Sequence variants of a minibinder against Borrelia hermsii variable small protein 11

Target, variable small protein 11: CNNGGPELKSDEVAKSDGTVLDLAKVSKKIKEVSAFAASVKEVHTLIKSIGDLAKAIGKKIKTDETGTLESSTADQNEQLVAGAFQVVSTVKGELESLVQVDGISDDLKAKVNEAKNANDGLLSKFKSSAKDNESVKKDEEAKKVIDRTNASATELKKLDTAVDELLKAANEAVSAAIAELTAPAKS

Starting binder, 90 residues: GVEELWERAEELLERIKELLEEDDPANNEEIEELLNELYNLKAQFPTKKDRQEFKERVIKTLIKYLQMIAASDNDEVIRMLIYYLVVMAQ

Structure prediction before any mutation:
């Protein structure tokens, strides 16, 4: 039958400059870097969500069904802080998995490791804050760990920067891989 | 005329987008047919300027579609989009 155009009969296609692309290999590369970027986006979202948890310091759900928070008994944040700790612990595992992804550049792996180091720094901050259970209960002390607007939330801010830079680099890698498909024959 | 060619091109691109958004391998054959028709539409444009404009706009749109579905497990449709991006750029 007449297809009227190019057929997907072979796993190869030639660019205008004569370069022969293996469609299975190129597709696999683009899929791998895109899946990596999607996982980085998920990590980024989890870390940013800590700011939403921080809004609940000293708060409880208002019982009037308005969907808002109201003040709670002060200095009872230990379970909220534990929840934030679990989010950061989950991110540690995800970053460890991301380092092992095939087909990502050494530069991307380096940025994953920078995020891992920043994440470990925040985990250490949780651990040292938990040495005295009373300190993680206190509204003011919880803010120093999980509230990125607090001047002392240094470890969270460092992690914020690292995941922002990682996401930017991951998205740029996806765009670069796709742009090579249509790049002109000469520079 | 040229307006009708652009209307058909837009219609094809919109239908391809809808099918890609469903993320269903059952749509792959229809997507391939639509992509092939889109590719063949280029030659129907009357001037070199029109054909170059068509090429540029279609490539830009197909790049967006590839980015949209690049993490999908539908390997066949990803390969189709890559194939048509490469041949359209020629």
């Amino acid at each position: 039958c007449n297809n009227g155009g190019p057929e997907l009969k072979s796993d190869e296609v030639a660019k205008s400059d004569g370069t022969v692309l293996d469609l299975a290999k190129v597709s696999k590369k683009i899929k791998e870097v895109s899946a990596f970027a999607a996982s980085v986006k998920e990590v980024h979202t989890l870390i940013k969500s800590i700011g939403d948890l921080a809004k609940a310091i000293g708060k409880k759900i208002k019982t009037d069904e308005t969907g808002t928070l109201e003040s709670s008994t002060a200095d009872q944040n230990e379970q909220l802080v534990a929840g934030a700790f679990q989010v950061v612990s989950t991110v540690k595992g995800e970053l460890e998995s991301l380092v092992q992804v095939d087909g990502i550049s050494d530069d991307l792996k380096a940025k994953v490791n920078e995020a891992k180091n920043a994440n470990d720094g925040l985990l250490s901050k949780f651990k040292s804050s938990a040495k005295d259970n009373e300190s993680v209960k206190k509204d003011e002390e919880a803010k120093k760990v999980i509230d990125r607007t607090n001047a002392s939330a240094t470890e969270l801010k460092k992690l914020d920067t690292a995941v922002d830079e990682l996401l930017k680099a991951a998205n740029e890698a996806v765009s670069a891989a796709i742009a090579e498909l249509t790049a002109p024959a000469k520079s | 005329g040229v307006e009708e060619l652009w209307e058909r091109a837009e219609e094809l691109l919109e239908r391809i987008k809808e099918l890609l958004e469903e993320d269903d391998p059952a749509n792959n054959e229809e997507i391939e047919e639509l992509l092939n028709e889109l590719y063949n539409l280029k030659a129907q444009f009357p001037t070199k300027k029109d054909r170059q404009e068509f090429k540029e706009r279609v490539i830009k749109t197909l790049i967006k579609y590839l980015q949209m579905i690049a993490a999908s497990d539908n390997d066949e449709v990803i390969r189709m989009l890559i194939y048509y991006l490469v041949v359209m750029a020629q």

The site combines two helical stretches of the target, Leu23 to Ala38 and Asn171 to Thr182, with loop and strand residues near its N-terminus. The binder's fourth helix supplies most of the interface, setting Ile82, Tyr83 and Val86 against a largely nonpolar surface that includes target Val13, Leu23 and Leu181. Its third helix lies against target Ile178, and its second reaches target Gly4 to Pro6.

All structures and effects described here are computed predictions, untested by experiment. Each variant is made from and compared with the current lead, initially the starting binder. Residues belong to the binder unless assigned to the target.

Variant 1. Glutamine stands in place of Asn36, serine in place of Ile59 and threonine in place of Val86. Asn36 grazes target Gly5 and Pro6, Ile59 grazes target Thr182, and Val86 rests on target Val13, Lys15 and Leu181. The calculation disfavors the combination. Gln36 and Ser59 make no lasting contact, and Thr86 loses target Leu181. A hydroxyl may suit this nonpolar patch poorly, though its effect is not isolated.

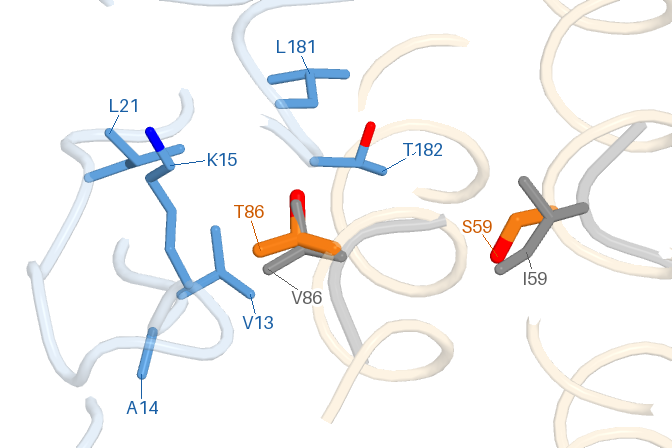
Threonine in place of Val86 and serine in place of Ile59, near target Val13, Leu181 and Thr182, with old side chains gray, new ones orange and target residues blue. Here and below, any dashes link polar atoms that lie close in one sampled model; the description keeps to bonds found in a majority of the models.

Variant 2. Tyrosine is put in place of Ala71, which sits in the loop before the fourth helix and brushes target Ser34 and Ala35. Predicted binding is essentially unchanged, and the mutation is not kept. Tyr71 lies against target Ser34, Ala35 and Ala38 and hydrogen-bonds to that serine's backbone, but the added contacts bring no evident benefit.

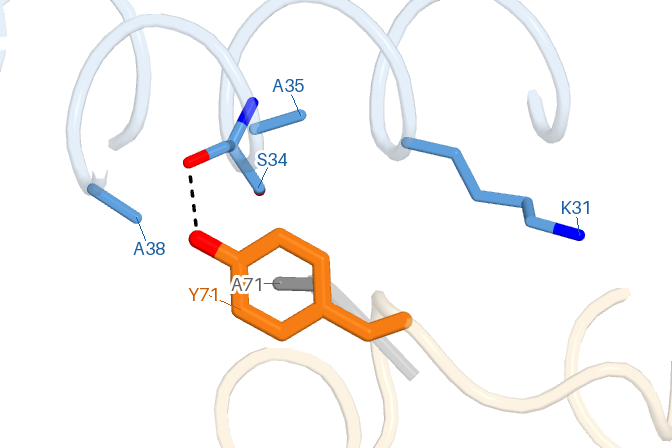
Tyrosine in place of Ala71, beside target Ser34, Ala35 and Ala38.

Variant 3. The mutation is isoleucine in place of Val86, which contacts target Val13, Lys15 and Leu181. The calculation shows no clear preference, so valine stays. Ile86 keeps these partners and adds target Leu21, suggesting that the patch accommodates a slightly larger branched hydrocarbon without rewarding it.

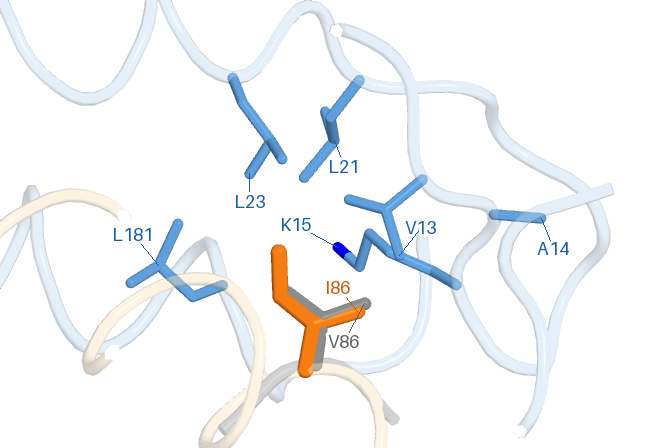
Isoleucine in place of Val86, among target Val13, Lys15, Leu21 and Leu181.

Variant 4. This variant has glutamine in place of Asn36, glutamate in place of Lys60 and leucine in place of Arg79. Asn36 skims the target's N-terminal segment, Lys60 has no stable partner, and Arg79 forms a salt bridge with target Asp11. The set is predicted to weaken binding. Gln36 hydrogen-bonds to target Asn2, Glu60 remains unengaged, and Leu79 meets target Leu23 and Ser27. The lost salt bridge or the charge reversal at position 60 could contribute, but the effects cannot be separated.

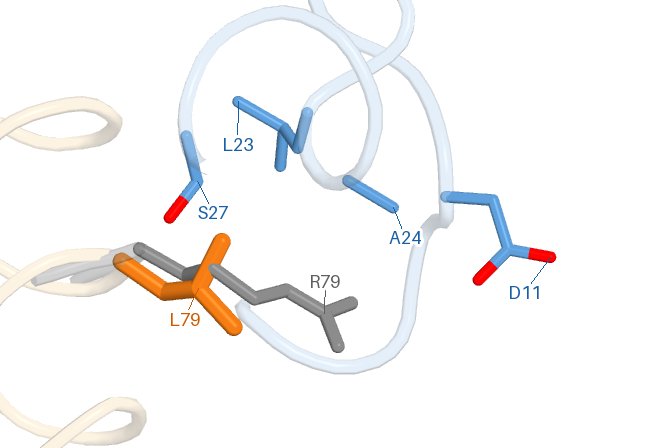
Leucine in place of Arg79, near target Asp11, Leu23 and Ser27.

Variant 5. Serine goes in place of Asn40, a second-helix residue lying against target Gly4. The computed outcome is neutral, and the current lead stands. Ser40 has no persistent target contact, so the original one appears dispensable.

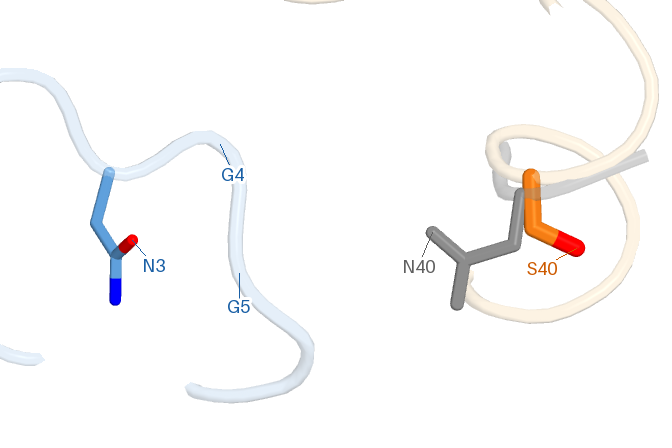
Serine in place of Asn40, near target Asn3, Gly4 and Gly5.

Variant 6. Isoleucine appears in place of both Arg79, the partner of target Asp11, and Val86, which touches target Val13, Lys15 and Leu181. Binding is predicted to stay about the same, and neither mutation is retained. Ile86 preserves the valine's contacts, while Ile79 settles against target Leu23 and Ser27. Nonpolar contact may compensate for the missing salt bridge.

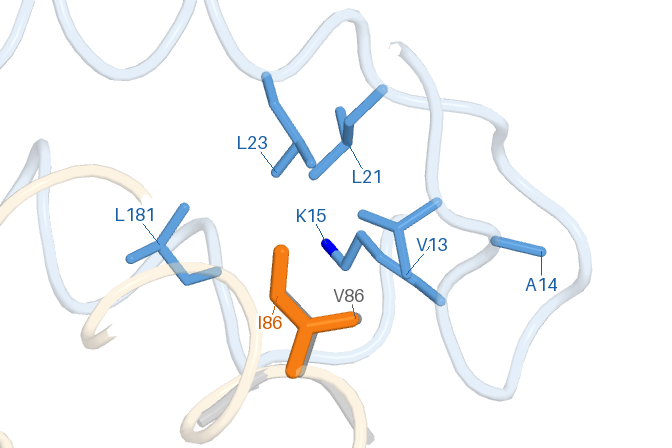
Isoleucine in place of Val86, with target Val13, Lys15 and Leu181.

Variant 7. Leucine is put in place of Ala71, which only brushes target Ser34 and Ala35. The calculation favors this mutation, and the variant becomes the current lead. Leu71 sits firmly against both residues, probably burying helix surface that alanine is too short to cover. Since tyrosine brings no gain, shape or nonpolar character seems to matter more than size alone.

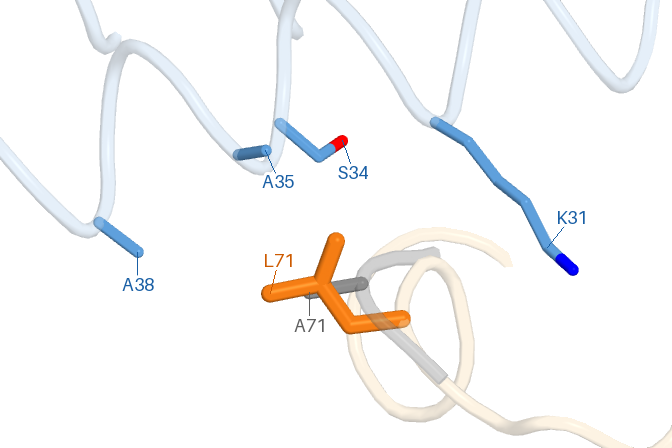
Leucine in place of Ala71, beside target Ser34 and Ala35.

Variant 8. The mutations are methionine in place of Leu62, isoleucine in place of Leu71 and proline in place of Val86. Leu62 has no regular target contact, Leu71 covers target Ser34 and Ala35, and Val86 meets target Val13 and Lys15. Together they are predicted to weaken binding. The new residues keep those contacts, and Pro86 adds target Leu181, but the Arg79 salt bridge and the Ser72 backbone hydrogen bond to target Lys31 disappear. Proline, lacking an amide hydrogen, may distort the fourth helix, although the other mutations could share responsibility.

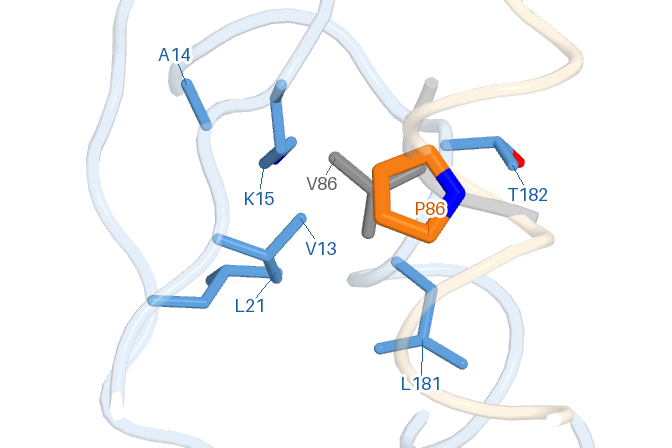
Proline in place of Val86, near target Val13, Lys15 and Leu181.

Variant 9. The third helix receives threonine in place of Ile59 and lysine in place of Ile63, residues that contact target Thr182 and Ile178, respectively. The pair is predicted to strengthen binding and is carried forward. Thr59 leaves the interface, while Lys63 spans both target residues and hydrogen-bonds to the threonine. A long hydrocarbon stem with a polar tip plausibly suits this mixed surface, though neither mutation is tested alone.

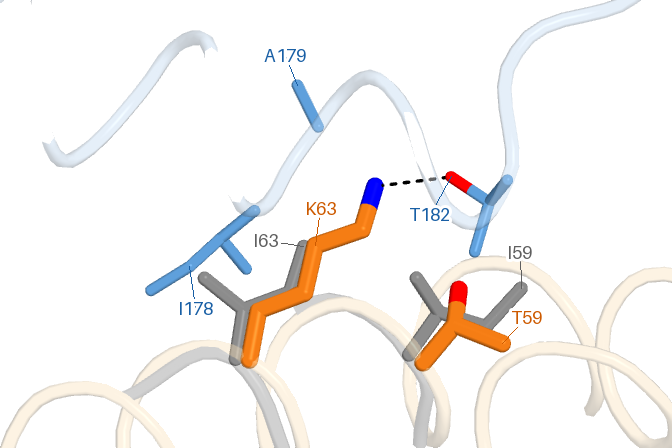
Lysine in place of Ile63 and threonine in place of Ile59, near target Ile178 and Thr182.

Variant 10. Arginine stands in place of Gln67, isoleucine in place of Leu85 and glutamine in place of Ala89. Gln67 lies on target Val174 and Ile178, Leu85 lightly touches target Leu181 and Thr182, and Ala89 meets that same threonine. The variant is slightly favored by the calculation and becomes the current lead. Arg67 keeps its predecessor's contacts and adds hydrogen bonds to target Ser175 and the backbone of target Asn171. Ile85 fits more closely against target Leu181, and Gln89 stays on target Thr182. The small gain could come from any of the mutations.

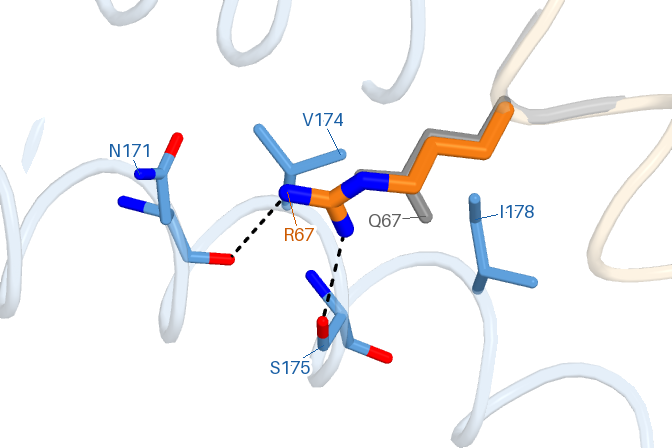
Arginine in place of Gln67, beside target Asn171, Val174, Ser175 and Ile178.

Variant 11. Asparagine goes in place of Leu71, which covers target Ser34 and Ala35. The calculation disfavors it. Asn71 still touches the serine and hydrogen-bonds to the alanine's backbone, but Arg67 loses its hydrogen bonds to the target. Asparagine is close to leucine in shape, so this result suggests that nonpolar contact is worth more here than a hydrogen bond that competes with water.

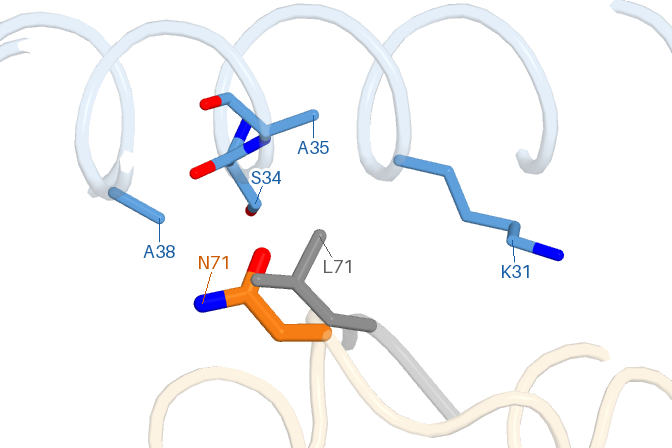
Asparagine in place of Leu71, beside target Ser34 and Ala35.

Variant 12. This variant carries arginine in place of Tyr65, which has no stable target contact, and leucine in place of Ala70, a loop residue grazing target Ile30, Lys31 and Ser34. Weaker binding is predicted. Arg65 stays off the target and Leu70 presses against target Ile30 and Ser34, while Leu71 shifts from target Ala35 toward Ala38 and Ser72 loses its backbone hydrogen bond. Added bulk may displace the loop, or removing the tyrosine may disturb the binder's own packing.

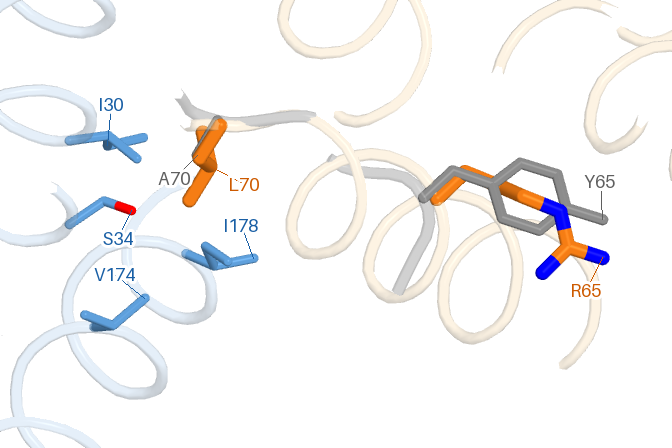
Leucine in place of Ala70 and arginine in place of Tyr65, with target Ile30, Ser34, Val174 and Ile178.

Variant 13. Glutamine is put in place of Asn36, isoleucine in place of Lys63 and alanine in place of Val86. Asn36 skims target Pro6, Lys63 engages target Ile178 and Thr182, and Val86 contacts target Val13 and Lys15. The combination is strongly disfavored by the calculation. Gln36 reaches target Gly5, but Ile63 retains only target Ile178, and Ala86 only target Val13. Losing the Lys63 hydrogen bond and underfilling the patch at position 86 are both plausible causes.

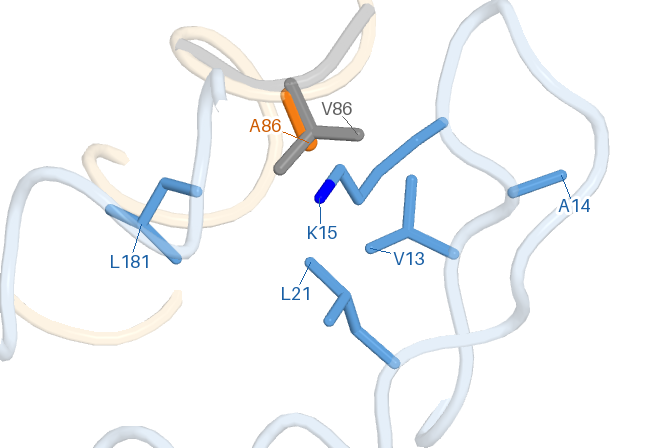
Alanine in place of Val86, near target Val13, Lys15 and Leu181.

Variant 14. Valine stands in place of Arg67, with methionine in place of both Tyr83 and Val86. Arg67 engages the target helix from Asn171 to Ile178, and Val86 meets target Val13 and Lys15. Tyr83 nestles among target Pro6, Leu8, Val13 and Leu23 and hydrogen-bonds to the backbone of target Glu7. These mutations are predicted to weaken binding greatly. Val67 scarcely reaches target Ile178, Met83 touches only target Pro6 to Leu8, and Met86 trades target Lys15 for Leu21 and Leu181. Loss of the ring linking the target's loop, strand and helix may be important, but it is not isolated.

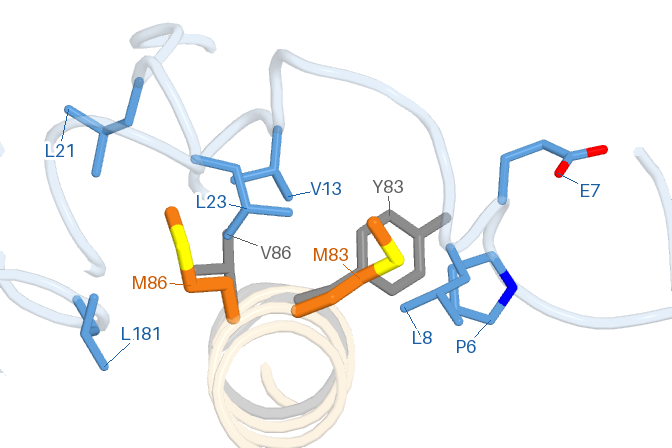
Methionine in place of Tyr83 and Val86, near target Pro6, Leu8, Val13 and Leu181.

Variant 15. The mutations are glutamine in place of Asn36, isoleucine in place of Arg79 and methionine in place of Gln89. The old residues respectively graze target Pro6, pair with target Asp11 and touch target Thr182. Predicted binding hardly moves, and the current lead stands. Gln36 has no lasting partner, Ile79 meets target Glu7 and Leu23, and Met89 adds a backbone hydrogen bond with target Ser16. The salt bridge again appears replaceable.

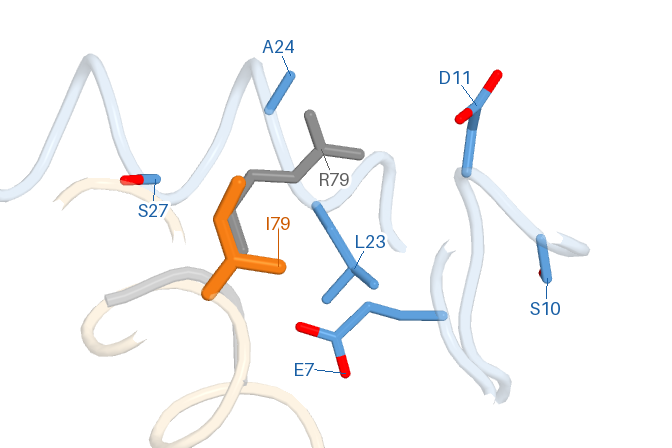
Isoleucine in place of Arg79, near target Glu7, Asp11 and Leu23.

Variant 16. Methionine goes in place of Ile82, which sits among target Leu23, Val26, Ser27, Ile30 and Leu181. The calculation rates the two about equally, so isoleucine stays. Met82 keeps all these partners except target Ile30, probably because a flexible nonpolar chain can fill much the same space.

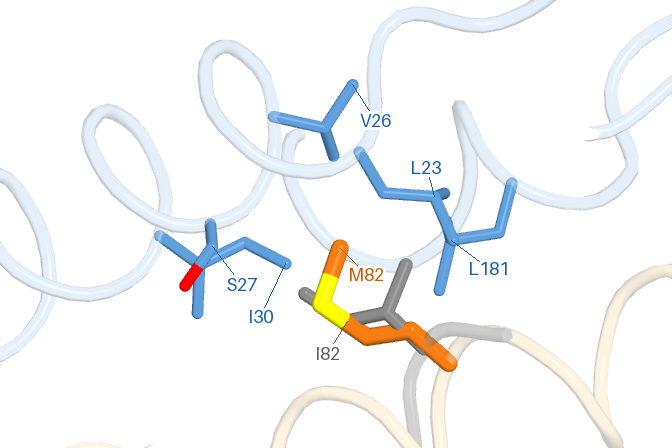
Methionine in place of Ile82, among target Leu23, Val26, Ser27, Ile30 and Leu181.

Variant 17. Aspartate is put in place of Glu32, a second-helix residue in marginal contact with target Leu8. No appreciable change in binding is predicted, and the mutation is not kept. Asp32 touches and hydrogen-bonds to target Asn3, while Tyr83 loses its hydrogen bond to target Glu7. The target's N-terminal segment may simply rearrange among similarly favorable contacts.

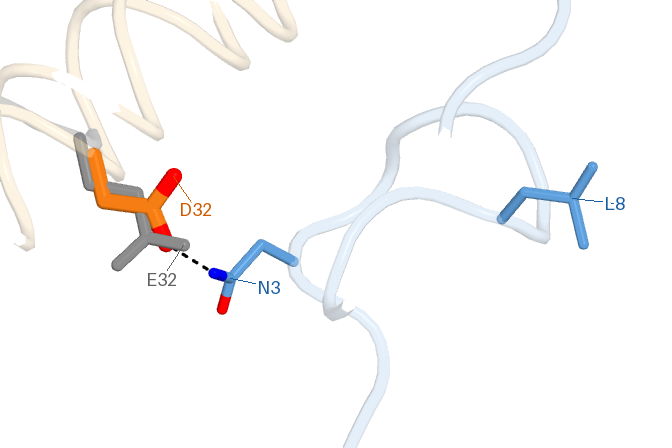
Aspartate in place of Glu32, near target Asn3 and Leu8.

Variant 18. This variant has asparagine in place of Arg67, which engages target Asn171, Val174, Ser175 and Ile178, and glutamine in place of Ile78, which brushes target Ser27 and Lys31. The computed result is level with the current lead, which is retained. Asn67 contacts only target Ile178, and Gln78 hydrogen-bonds to target Ser27. Either the arginine's hydrogen bonds contribute little, or the new bond offsets their loss.

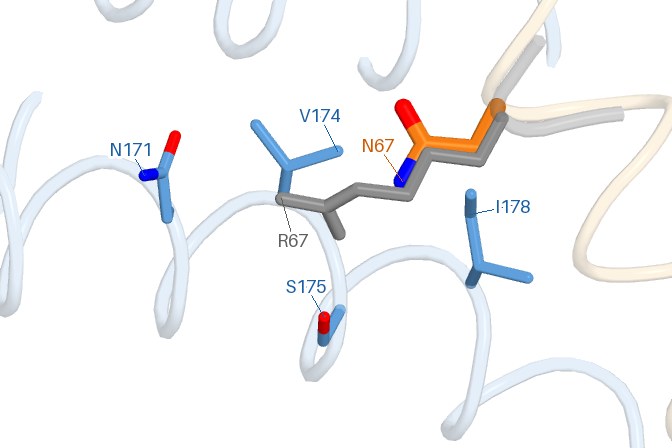
Asparagine in place of Arg67, near target Asn171, Val174, Ser175 and Ile178.

The best design overall is variant 10, which the calculation strongly favors over the starting binder. It carries Thr59, Lys63, Arg67, Leu71, Ile85 and Gln89, and its interface is predicted with confidence.

Final sequence: GVEELWERAEELLERIKELLEEDDPANNEEIEELLNELYNLKAQFPTKKDRQEFKERVTKTLKKYLRMIALSDNDEVIRMLIYYIVVMQQ

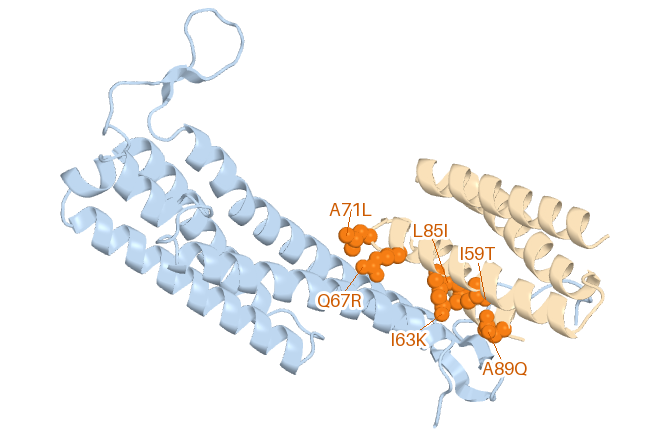
The final complex, with the target pale blue, the binder pale orange and side chains that differ from the start as orange spheres.

Against this target, the predictions favor a largely nonpolar face on the fourth helix. Position 82 takes isoleucine or methionine against target Leu23, Val26 and Leu181, and position 86 takes valine or isoleucine against target Val13 and Lys15. Tyrosine at 83 spans target Pro6 and Leu23, and the only variant lacking it, which has other mutations too, is strongly disfavored.

Around this core, the clearest single preference is leucine at 71, against target Ser34 and Ala35. Lysine at 63, reaching target Ile178 and Thr182, is favored together with threonine at 59, and Arg67, Ile85 and Gln89 jointly add a little. The salt bridge at 79 appears replaceable, and extra contacts with the target's N-terminus bring no evident gain. The predictions argue against asparagine at 71 and, less certainly because the mutations come in groups, against small, polar or helix-breaking residues at 86 and against leucine at 70 combined with arginine at 65.